Q: How does a small protein grip a surface crowded with charged side chains, where water competes for every polar group? The target is a DNA-binding MarR family transcriptional regulator from Actinomycetes, and the binder is a 94-residue minibinder.

Target: MVGEPAAGPSLLYAVKQVELAVRAHLDELLRPTGTTALQYTALTVLARRDGLTSAELARNAFVTPQSMGDLVTALERRDLVARHRDPRHARRLLISLTPAGQELLTRVEAQVRALEERMLADLTADERADLRNYLNRCRSALADGPAR

Starting binder: SDEDLSEEELDRLHEEAGVVLKWLFKKFAALKEAGLLGDPEAVRAVIREFLRRVRRFKGYPEVMDAVVRRFRAYAERFGLSKIAEEELEEFLAE

The two are predicted to dock like this:
């Protein structure tokens, strides 16, 4: 037999497996903070770009608009995010990270970084850069489809 | 003009601003831990460094609005609103 690489599970399934494992580990490490992995993800999106509509946040966190509405309400009740009017479009409500939200992200930063390092431990720096590039390209290829 | 930016370029600017804002939060927290929130020179030094780092965003009104909003919220959290508004007023007038 020639040394052909062994066939693995489909890449769609592989991505699903990684996402589920990441979510499970995030939920566990976030448990003392009282936030879910999805809530945490929404906070990280806002930390990178403040002032998003609920729809924009839902797209960036890959959840339905209805699910994001529930997430934002829960986060706002805990003072981790706040709504305010868009100064440039008074009819738009924007969601922003509060200082308490930033404090939560800062408190768990080392643990989340350790989880990411654990996930990537067998990859070289070049392989990690490639992985990021490949995942971004895959995401872009699906960006024009149905919104979640 | 800043209105000509692609959505991707605008997102990148917001992300860069977010990095500086995270830095600011950590510096205010460090001042609190050191007992220096009541030391105007220490506080102004941090705020002036922050404002120097975000000056490049003055040409991008949407980004600057987001920066100013979060800067004010952080300053209020740490009881620094008076000094923060004084420095911000000078910065915006430049």
């Amino acid at each position: 037999m020639v040394g052909e690489p062994a066939a693995g599970p489909s890449l769609l399934y592989a991505v699903k497996q990684v996402e589920l494992a990441v979510r499970a580990h995030l939920d566990e490490l976030l448990r003392p903070t009282g936030t879910t992995a999805l809530q945490y993800t929404a906070l990280t999106v806002l930390a990178r770009r403040d002032g998003l509509t609920s729809a924009e946040l839902a797209r960036n966190a890959f959840v339905t608009p209805q699910s994001m509405g529930d997430l934002v309400t829960a986060l706002e009740r805990r003072d981790l995010v706040a709504r305010h009017r868009d100064p440039r479009h008074a009819r738009r409500l924007l969601i922003s990270l509060t200082p308490a939200g930033q404090e939560l992200l800062t408190r768990v930063e080392a643990q989340v970084r350790a989880l990411e390092e654990r996930m990537l431990a067998d990859l070289t720096a070049d392989e990690r850069a490639d992985l990021r590039n490949y995942l971004n390209r895959c995401r872009s290829a699906l960006a024009d489809g149905p919104a979640r | 003009s800043d209105e000509d930016l692609s959505e991707e370029e605008l997102d990148r600017l917001h992300e860069e601003a977010g990095v500086v804002l995270k830095w600011l939060f950590k510096k205010f927290a460090a001042l609190k831990e050191a007992g220096l929130l009541g030391d105007p020179e220490a506080v102004r030094a941090v705020i002036r460094e922050f404002l120097r780092r975000v000056r490049r965003f003055k040409g991008y009104p949407e980004v600057m609005d987001a920066v100013v909003r979060r800067f004010r919220a952080y300053a209020e959290r740490f009881g620094l609103s008076k000094i923060a508004e004084e420095e911000l007023e000078e910065f915006l007038a430049e």

A: It has to match the charges while covering the available nonpolar surface. The target offers basic R48, R49 and R88, acidic D50, E103 and E109, and the ring of P99, and the binder meets them with helices 1 and 3. All structures and binding outcomes here are computed predictions, with no measurement behind them. Each candidate is compared with the parent sequence, the best design up to that point.

Q: What happens with E to D at position 15 and A to R at position 66?

A: Predicted affinity is far lower, and no reliable bound arrangement emerges. In the parent sequence, E15 lies against target R48, their backbones hydrogen-bonded, while A66 just brushes target D50. Aspartate is shorter and less suited to a helix, and arginine may crowd the interface, so either could be responsible.

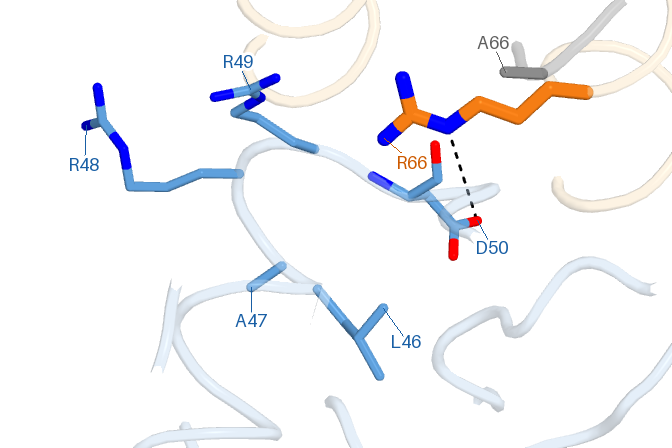
A to R at position 66 near target L46 through D50, with the old side chain gray, the new one orange and target residues blue. Dashes in these pictures mark polar contacts in a single prediction; a bond that most other predictions lack is treated as absent in the text.

Q: And K to R at position 22, with E to R at position 49?

A: The pair is predicted to impair binding. K22 forms a salt bridge with target E109, whereas R22, despite its equal charge, only grazes target Q102. The backbone hydrogen bond from binder E15 also disappears. Binder position 49, in helix 2, has no lasting target contact either way.

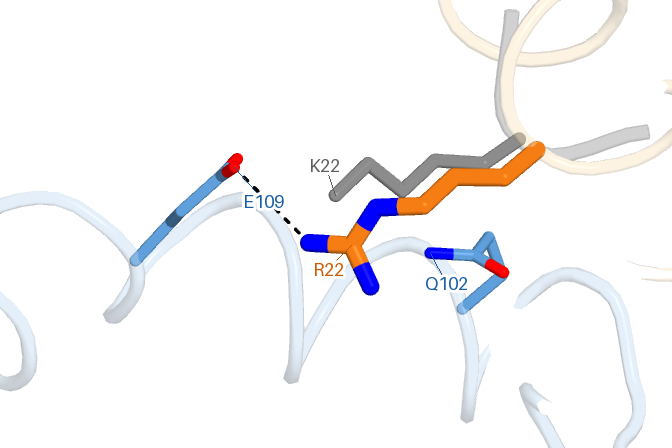
K to R at position 22, with target Q102 and E109.

Q: What about F to L at position 25 and R to N at position 69?

A: Computed binding goes down sharply, leaving the binder's placement uncertain. F25 covers target P99, Q102 and E103, while R69 pairs with target D50 and hydrogen-bonds to H84 and S96. Both replacements are smaller and may fail to span those partners.

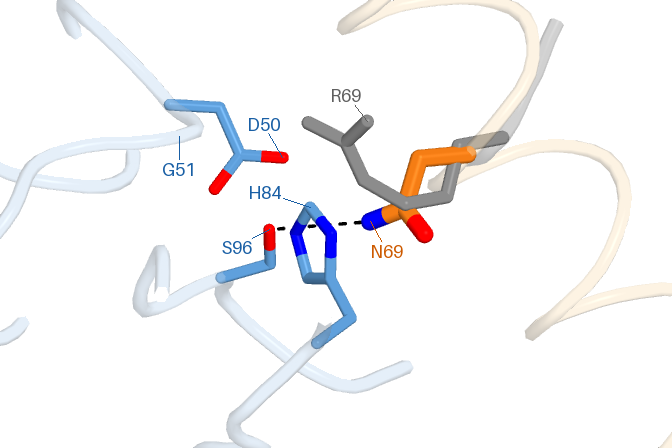
R to N at position 69, with target D50, H84 and S96.

Q: How does F to Y at position 25 fare alongside K to V at position 26?

A: This candidate is predicted to be damaging. Tyrosine covers the same residues as phenylalanine, but valine gives up lysine's salt bridge to target E109 and most of its packing against T106. Binder R70 also loses interactions with target L46, D50 and L97. The contacts cast more suspicion on valine, without isolating it.

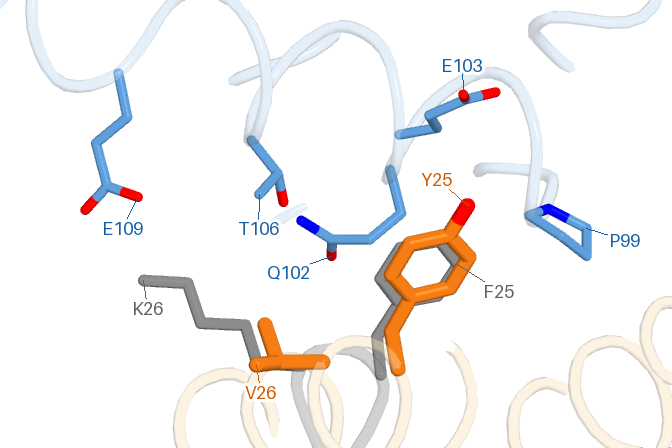
F to Y at position 25 and K to V at position 26, with target P99, Q102, E103, T106 and E109.

Q: What follows from E to P at position 15 and E to V at position 62?

A: They are predicted to diminish binding greatly, with no dependable complex to inspect. Proline could distort helix 1 where E15 meets target R48, and valine cannot reproduce the salt bridge from E62 to target R49.

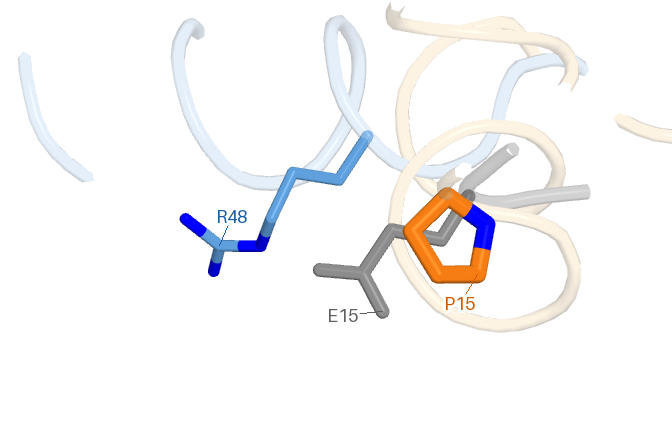
E to P at position 15 beside target R48, with the variant overlaid on the parent sequence's pose.

Q: Suppose helix 3 takes D to I at position 65 and A to V at position 66?

A: Predicted affinity is much lower, and the bound geometry is unresolved. D65 pairs with target R88, and A66 sits at the edge of target D50. Branched hydrocarbon side chains probably suit this charged neighborhood poorly.

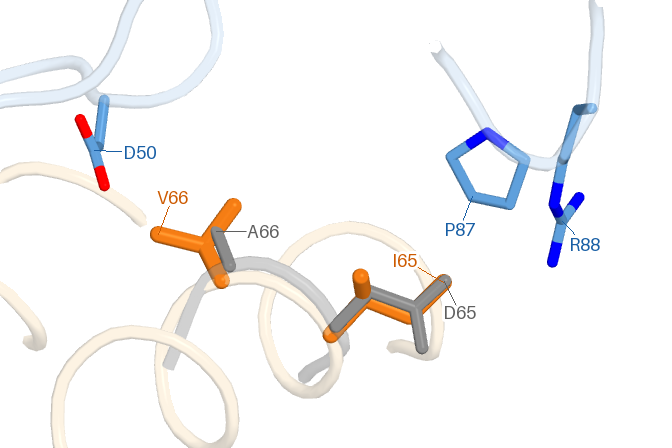
D to I at position 65 and A to V at position 66, with target D50, P87 and R88.

Q: What about S to T at position 6 and L to K at position 21?

A: These are predicted to improve binding, and both enter the parent sequence. Position 6, in a loop, has no persistent target contact before or after. L21 in helix 1 has none either, but K21 lightly touches target D50, suggesting some charge attraction. Meanwhile, binder E15 loses its backbone hydrogen bond and R70 its packing against D50, so the contacts do not fully explain the gain.

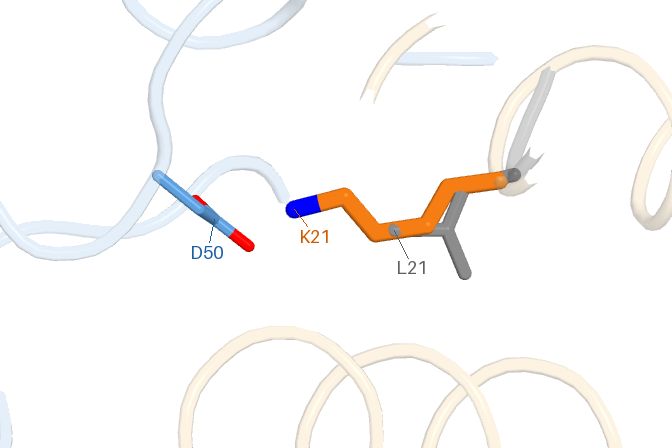
L to K at position 21, with target D50.

Q: And D to W at position 11 with F to R at position 25?

A: That combination is predicted to be severely damaging, and it yields no trustworthy placement. Tryptophan removes the charge that pairs D11 with target R49. Arginine puts a flexible, charged chain where a flat ring covers target P99. Either loss could matter.

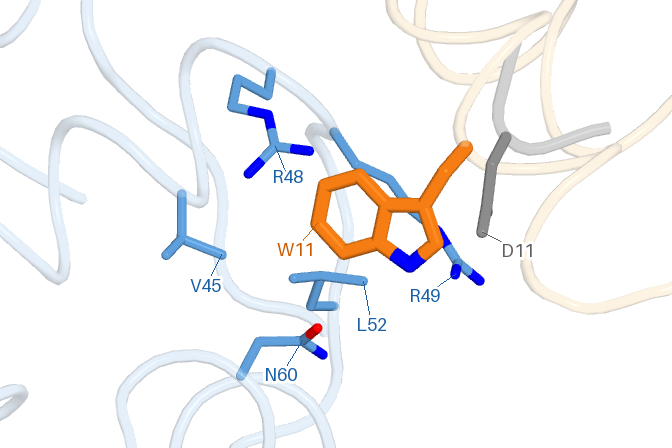
D to W at position 11, with target V45, R48, R49, L52 and N60.

Q: What do K to S at position 26 and Y to S at position 74 do?

A: Computed binding goes down steeply. S26 loses the salt bridge to target E109. Y74 rests against target P99 and Q102 and hydrogen-bonds to the latter, whereas S74 scarcely reaches P99. Serine keeps a hydroxyl but lacks the ring that positions it.

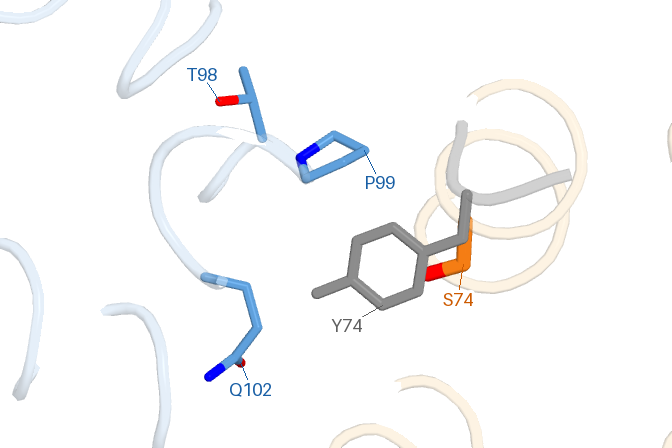
Y to S at position 74, with target T98, P99 and Q102.

Q: How about G to A at position 18 and R to Y at position 77?

A: Together they are predicted to boost binding, and both are carried forward. G18 only skims target A47 and R48, while alanine's methyl group settles against R48 and may also steady helix 1. Y77 keeps arginine's contact with target P99 and replaces its salt bridge to E103 with a hydrogen bond. Neither substitution can be credited alone.

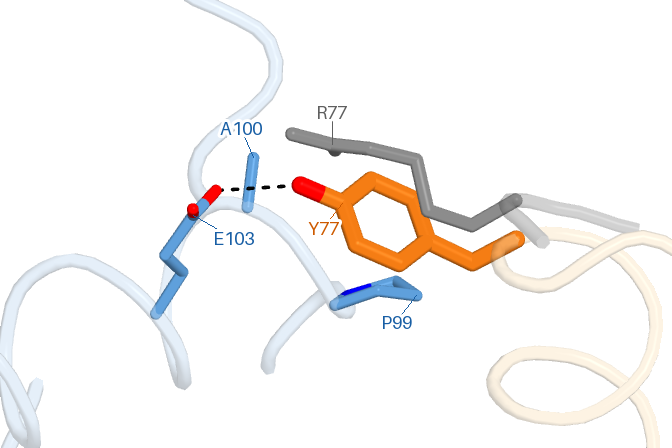
R to Y at position 77, with target P99, A100 and E103.

Q: What comes of K to Q at position 21 and A to Q at position 73?

A: Predicted affinity is lower. Q21 loses lysine's light touch on target D50, while Q73 still meets target P99. Binder R69 gains bonds to target D50 and S96, but E7 and L10 release target R49, and R70 leaves target L97. The bulkier residue at 73 may shift how the helices sit.

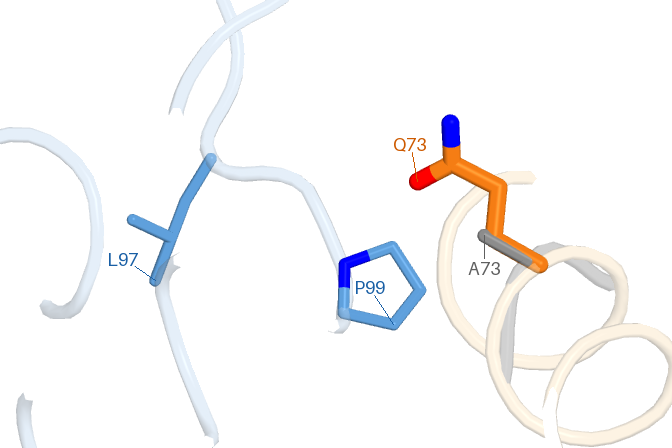
A to Q at position 73, with target L97 and P99.

Q: And K to R at position 22 combined with E to D at position 62?

A: They are predicted to diminish binding, although both preserve charge. R22 again trades the salt bridge with target E109 for a glancing contact with Q102. The shorter acid at 62 switches from target R49 to R88, and binder L10 comes away from R49.

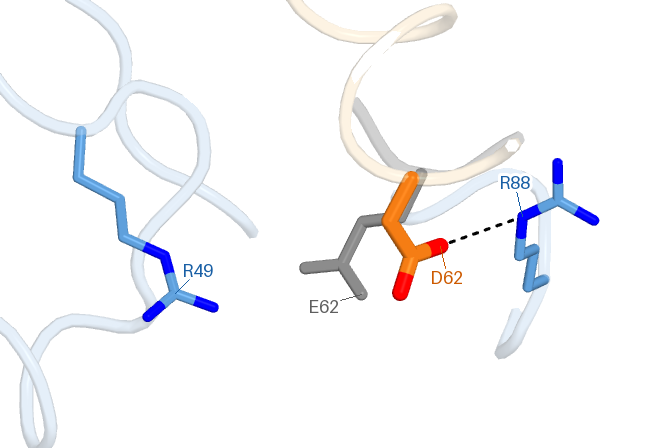
E to D at position 62, with target R49 and R88.

Q: What about F to Q at position 25 and E to K at position 62?

A: Computed binding goes down. Glutamine stays against target P99 and Q102 but loses E103, and neighboring K26 loses its salt bridge. K62 holds no stable contact, plausibly because target R49 repels it, and binder E7 and L10 also part from R49.

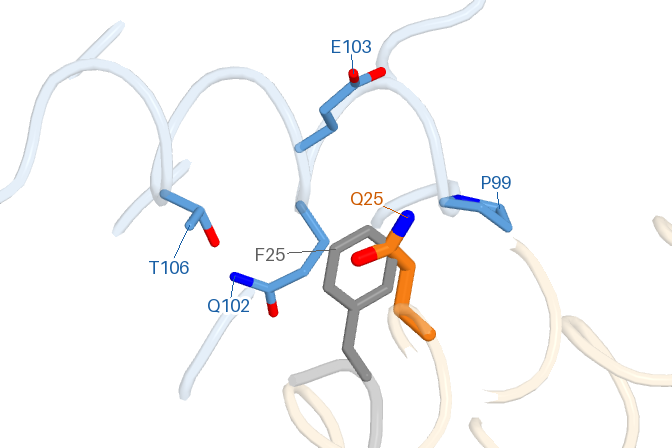
F to Q at position 25, with target P99, Q102, E103 and T106.

Q: How do R to T at position 69 and R to N at position 70 compare with the parent sequence?

A: They are predicted to impair binding. T69 loses arginine's packing and hydrogen bond with target H84. R70 bonds to the backbone of target L46, pairs with D50 and lies along L97, whereas N70 manages only a hydrogen bond to D50. Arginine's length and charge both seem useful here.

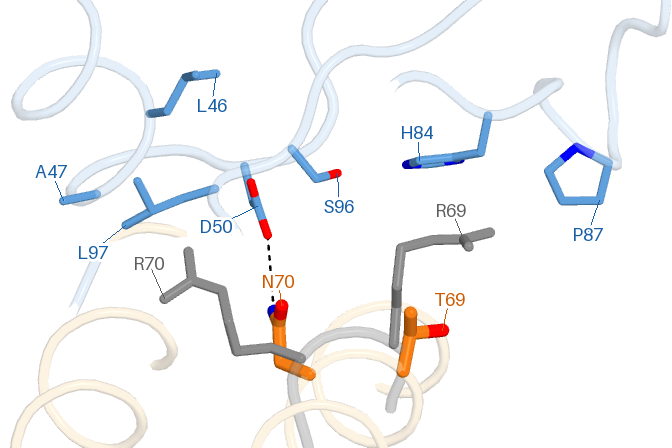
R to T at position 69 and R to N at position 70, with target L46, D50, H84 and L97.

Q: What happens with H to E at position 14 and F to S at position 25?

A: Predicted affinity is far lower. H14 leans on target R49, but E14 pairs with the target's terminal R148 instead. Binder L10 and D11 move to R148 too, and E7 loses R49. S25 retains only a faint contact with target Q102, so both patches are disturbed.

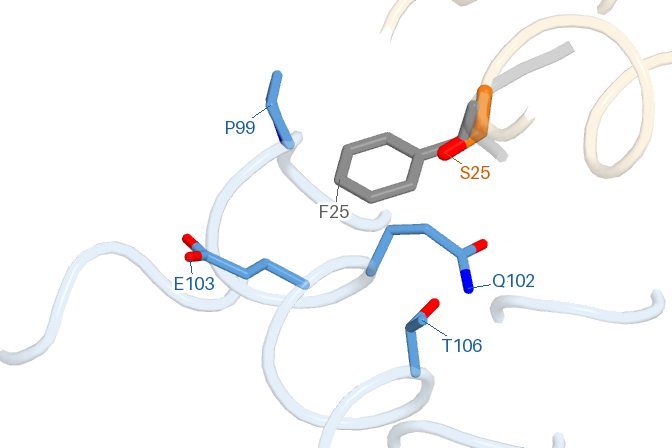
F to S at position 25, with target P99, Q102, E103 and T106.

Q: And L to I at position 10 with K to E at position 22?

A: The pair is predicted to be tolerated, and the parent sequence stays. Isoleucine makes less contact than leucine with target R49, while binder H14 gains a hydrogen bond to it. E22 replaces the salt bridge to target E109 with a nearby like charge, which suggests that this bridge contributes little.

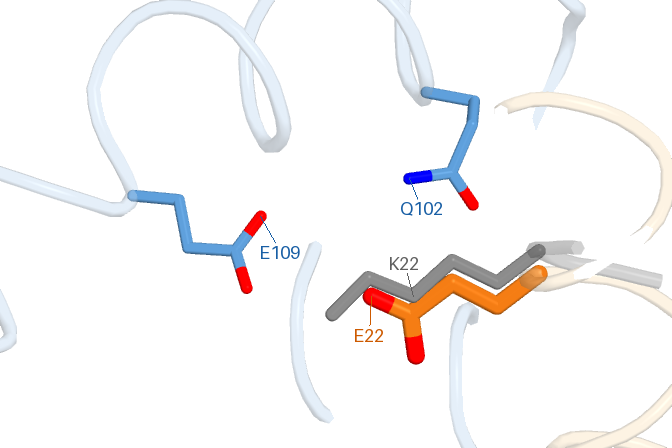
K to E at position 22, with target Q102 and E109.

Q: What about F to Y at position 25 paired with E to D at position 62?

A: Computed binding is about unchanged, and neither is kept. Tyrosine remains on target Q102 and E103, exchanging P99 for T106, while D62 again swaps target R49 for R88. This hints that V26 and R22 drive the earlier losses involving these substitutions, though the sequence backgrounds differ.

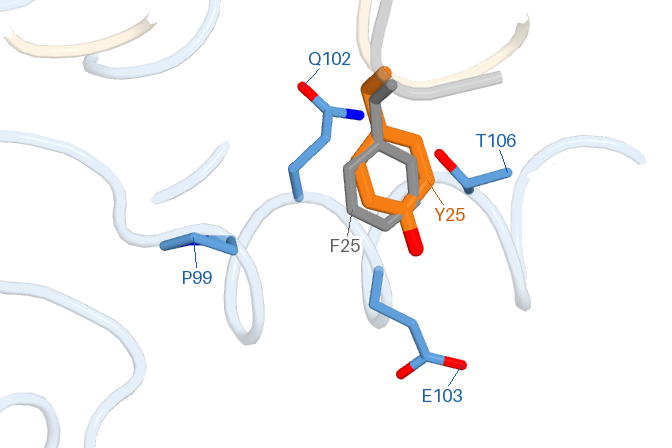
F to Y at position 25, with target P99, Q102, E103 and T106.

Q: How does K to E at position 22 fare with E to N at position 62?

A: Predicted affinity stays about level, so the parent sequence is retained. E22 again sits near target E109 without lysine's salt bridge. N62 gives up target R49 and only brushes R88, while binder D11 gains a bridge to target R148. Both original bridges appear dispensable, so losing E109 does not by itself explain the results with R22.

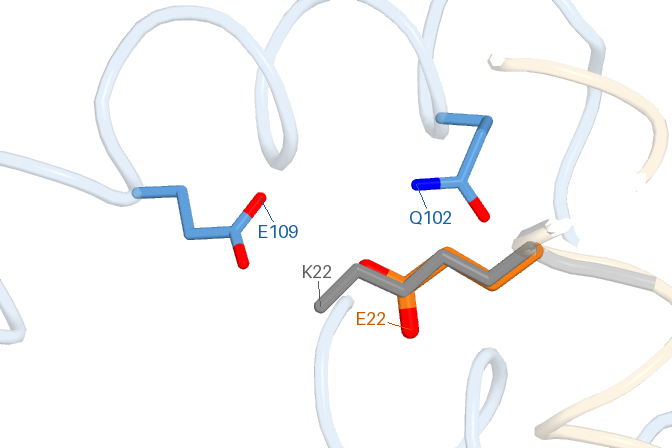
K to E at position 22, shown beside target Q102 and E109.

Q: Which design comes out best overall?

A: The one carrying S to T at position 6, G to A at position 18, L to K at position 21 and R to Y at position 77. Its predicted affinity is far higher than the starting binder's, and its interface is modelled with confidence.

Final binder: SDEDLTEEELDRLHEEAAVVKKWLFKKFAALKEAGLLGDPEAVRAVIREFLRRVRRFKGYPEVMDAVVRRFRAYAEYFGLSKIAEEELEEFLAE

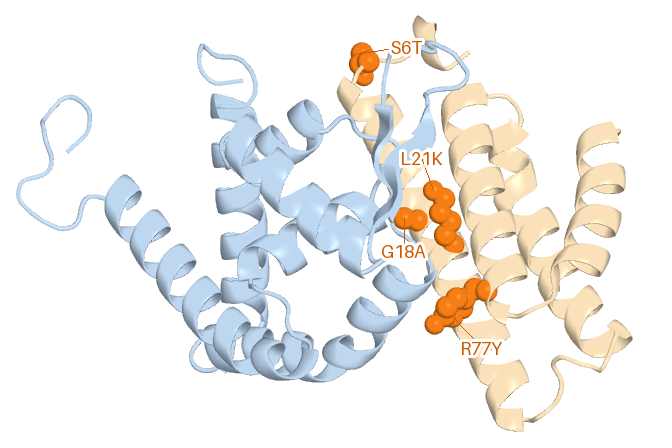
The whole final complex, with the target pale blue, the binder pale orange and side chains that differ from the start as orange spheres.

Q: So what does this target want from a binder?

A: The predictions favor aromatic cover over target P99, Q102 and E103, supplied by binder F25, Y74 and Y77 beside a small A73. Tyrosine can also serve at 25. They favor long, basic R69 and R70 toward target H84 and D50, acidic D65 toward target R88, and acidic E7 and D11 around target R49, with L10 and H14 adding packing. A18 against target R48 and K21 near target D50 each belong to a pair predicted to be advantageous.

Because the substitutions come in pairs, single-position lessons remain inferences. The salt bridges at binder positions 22 and 62 look negotiable, although candidates with arginine at 22, or valine or lysine at 62, have lower predicted affinity. The predictions also disfavor removing the rings at 25 or 74, shortening K26 or the arginines at 69 and 70, enlarging the alanines at 66 or 73, and placing aspartate or proline at 15.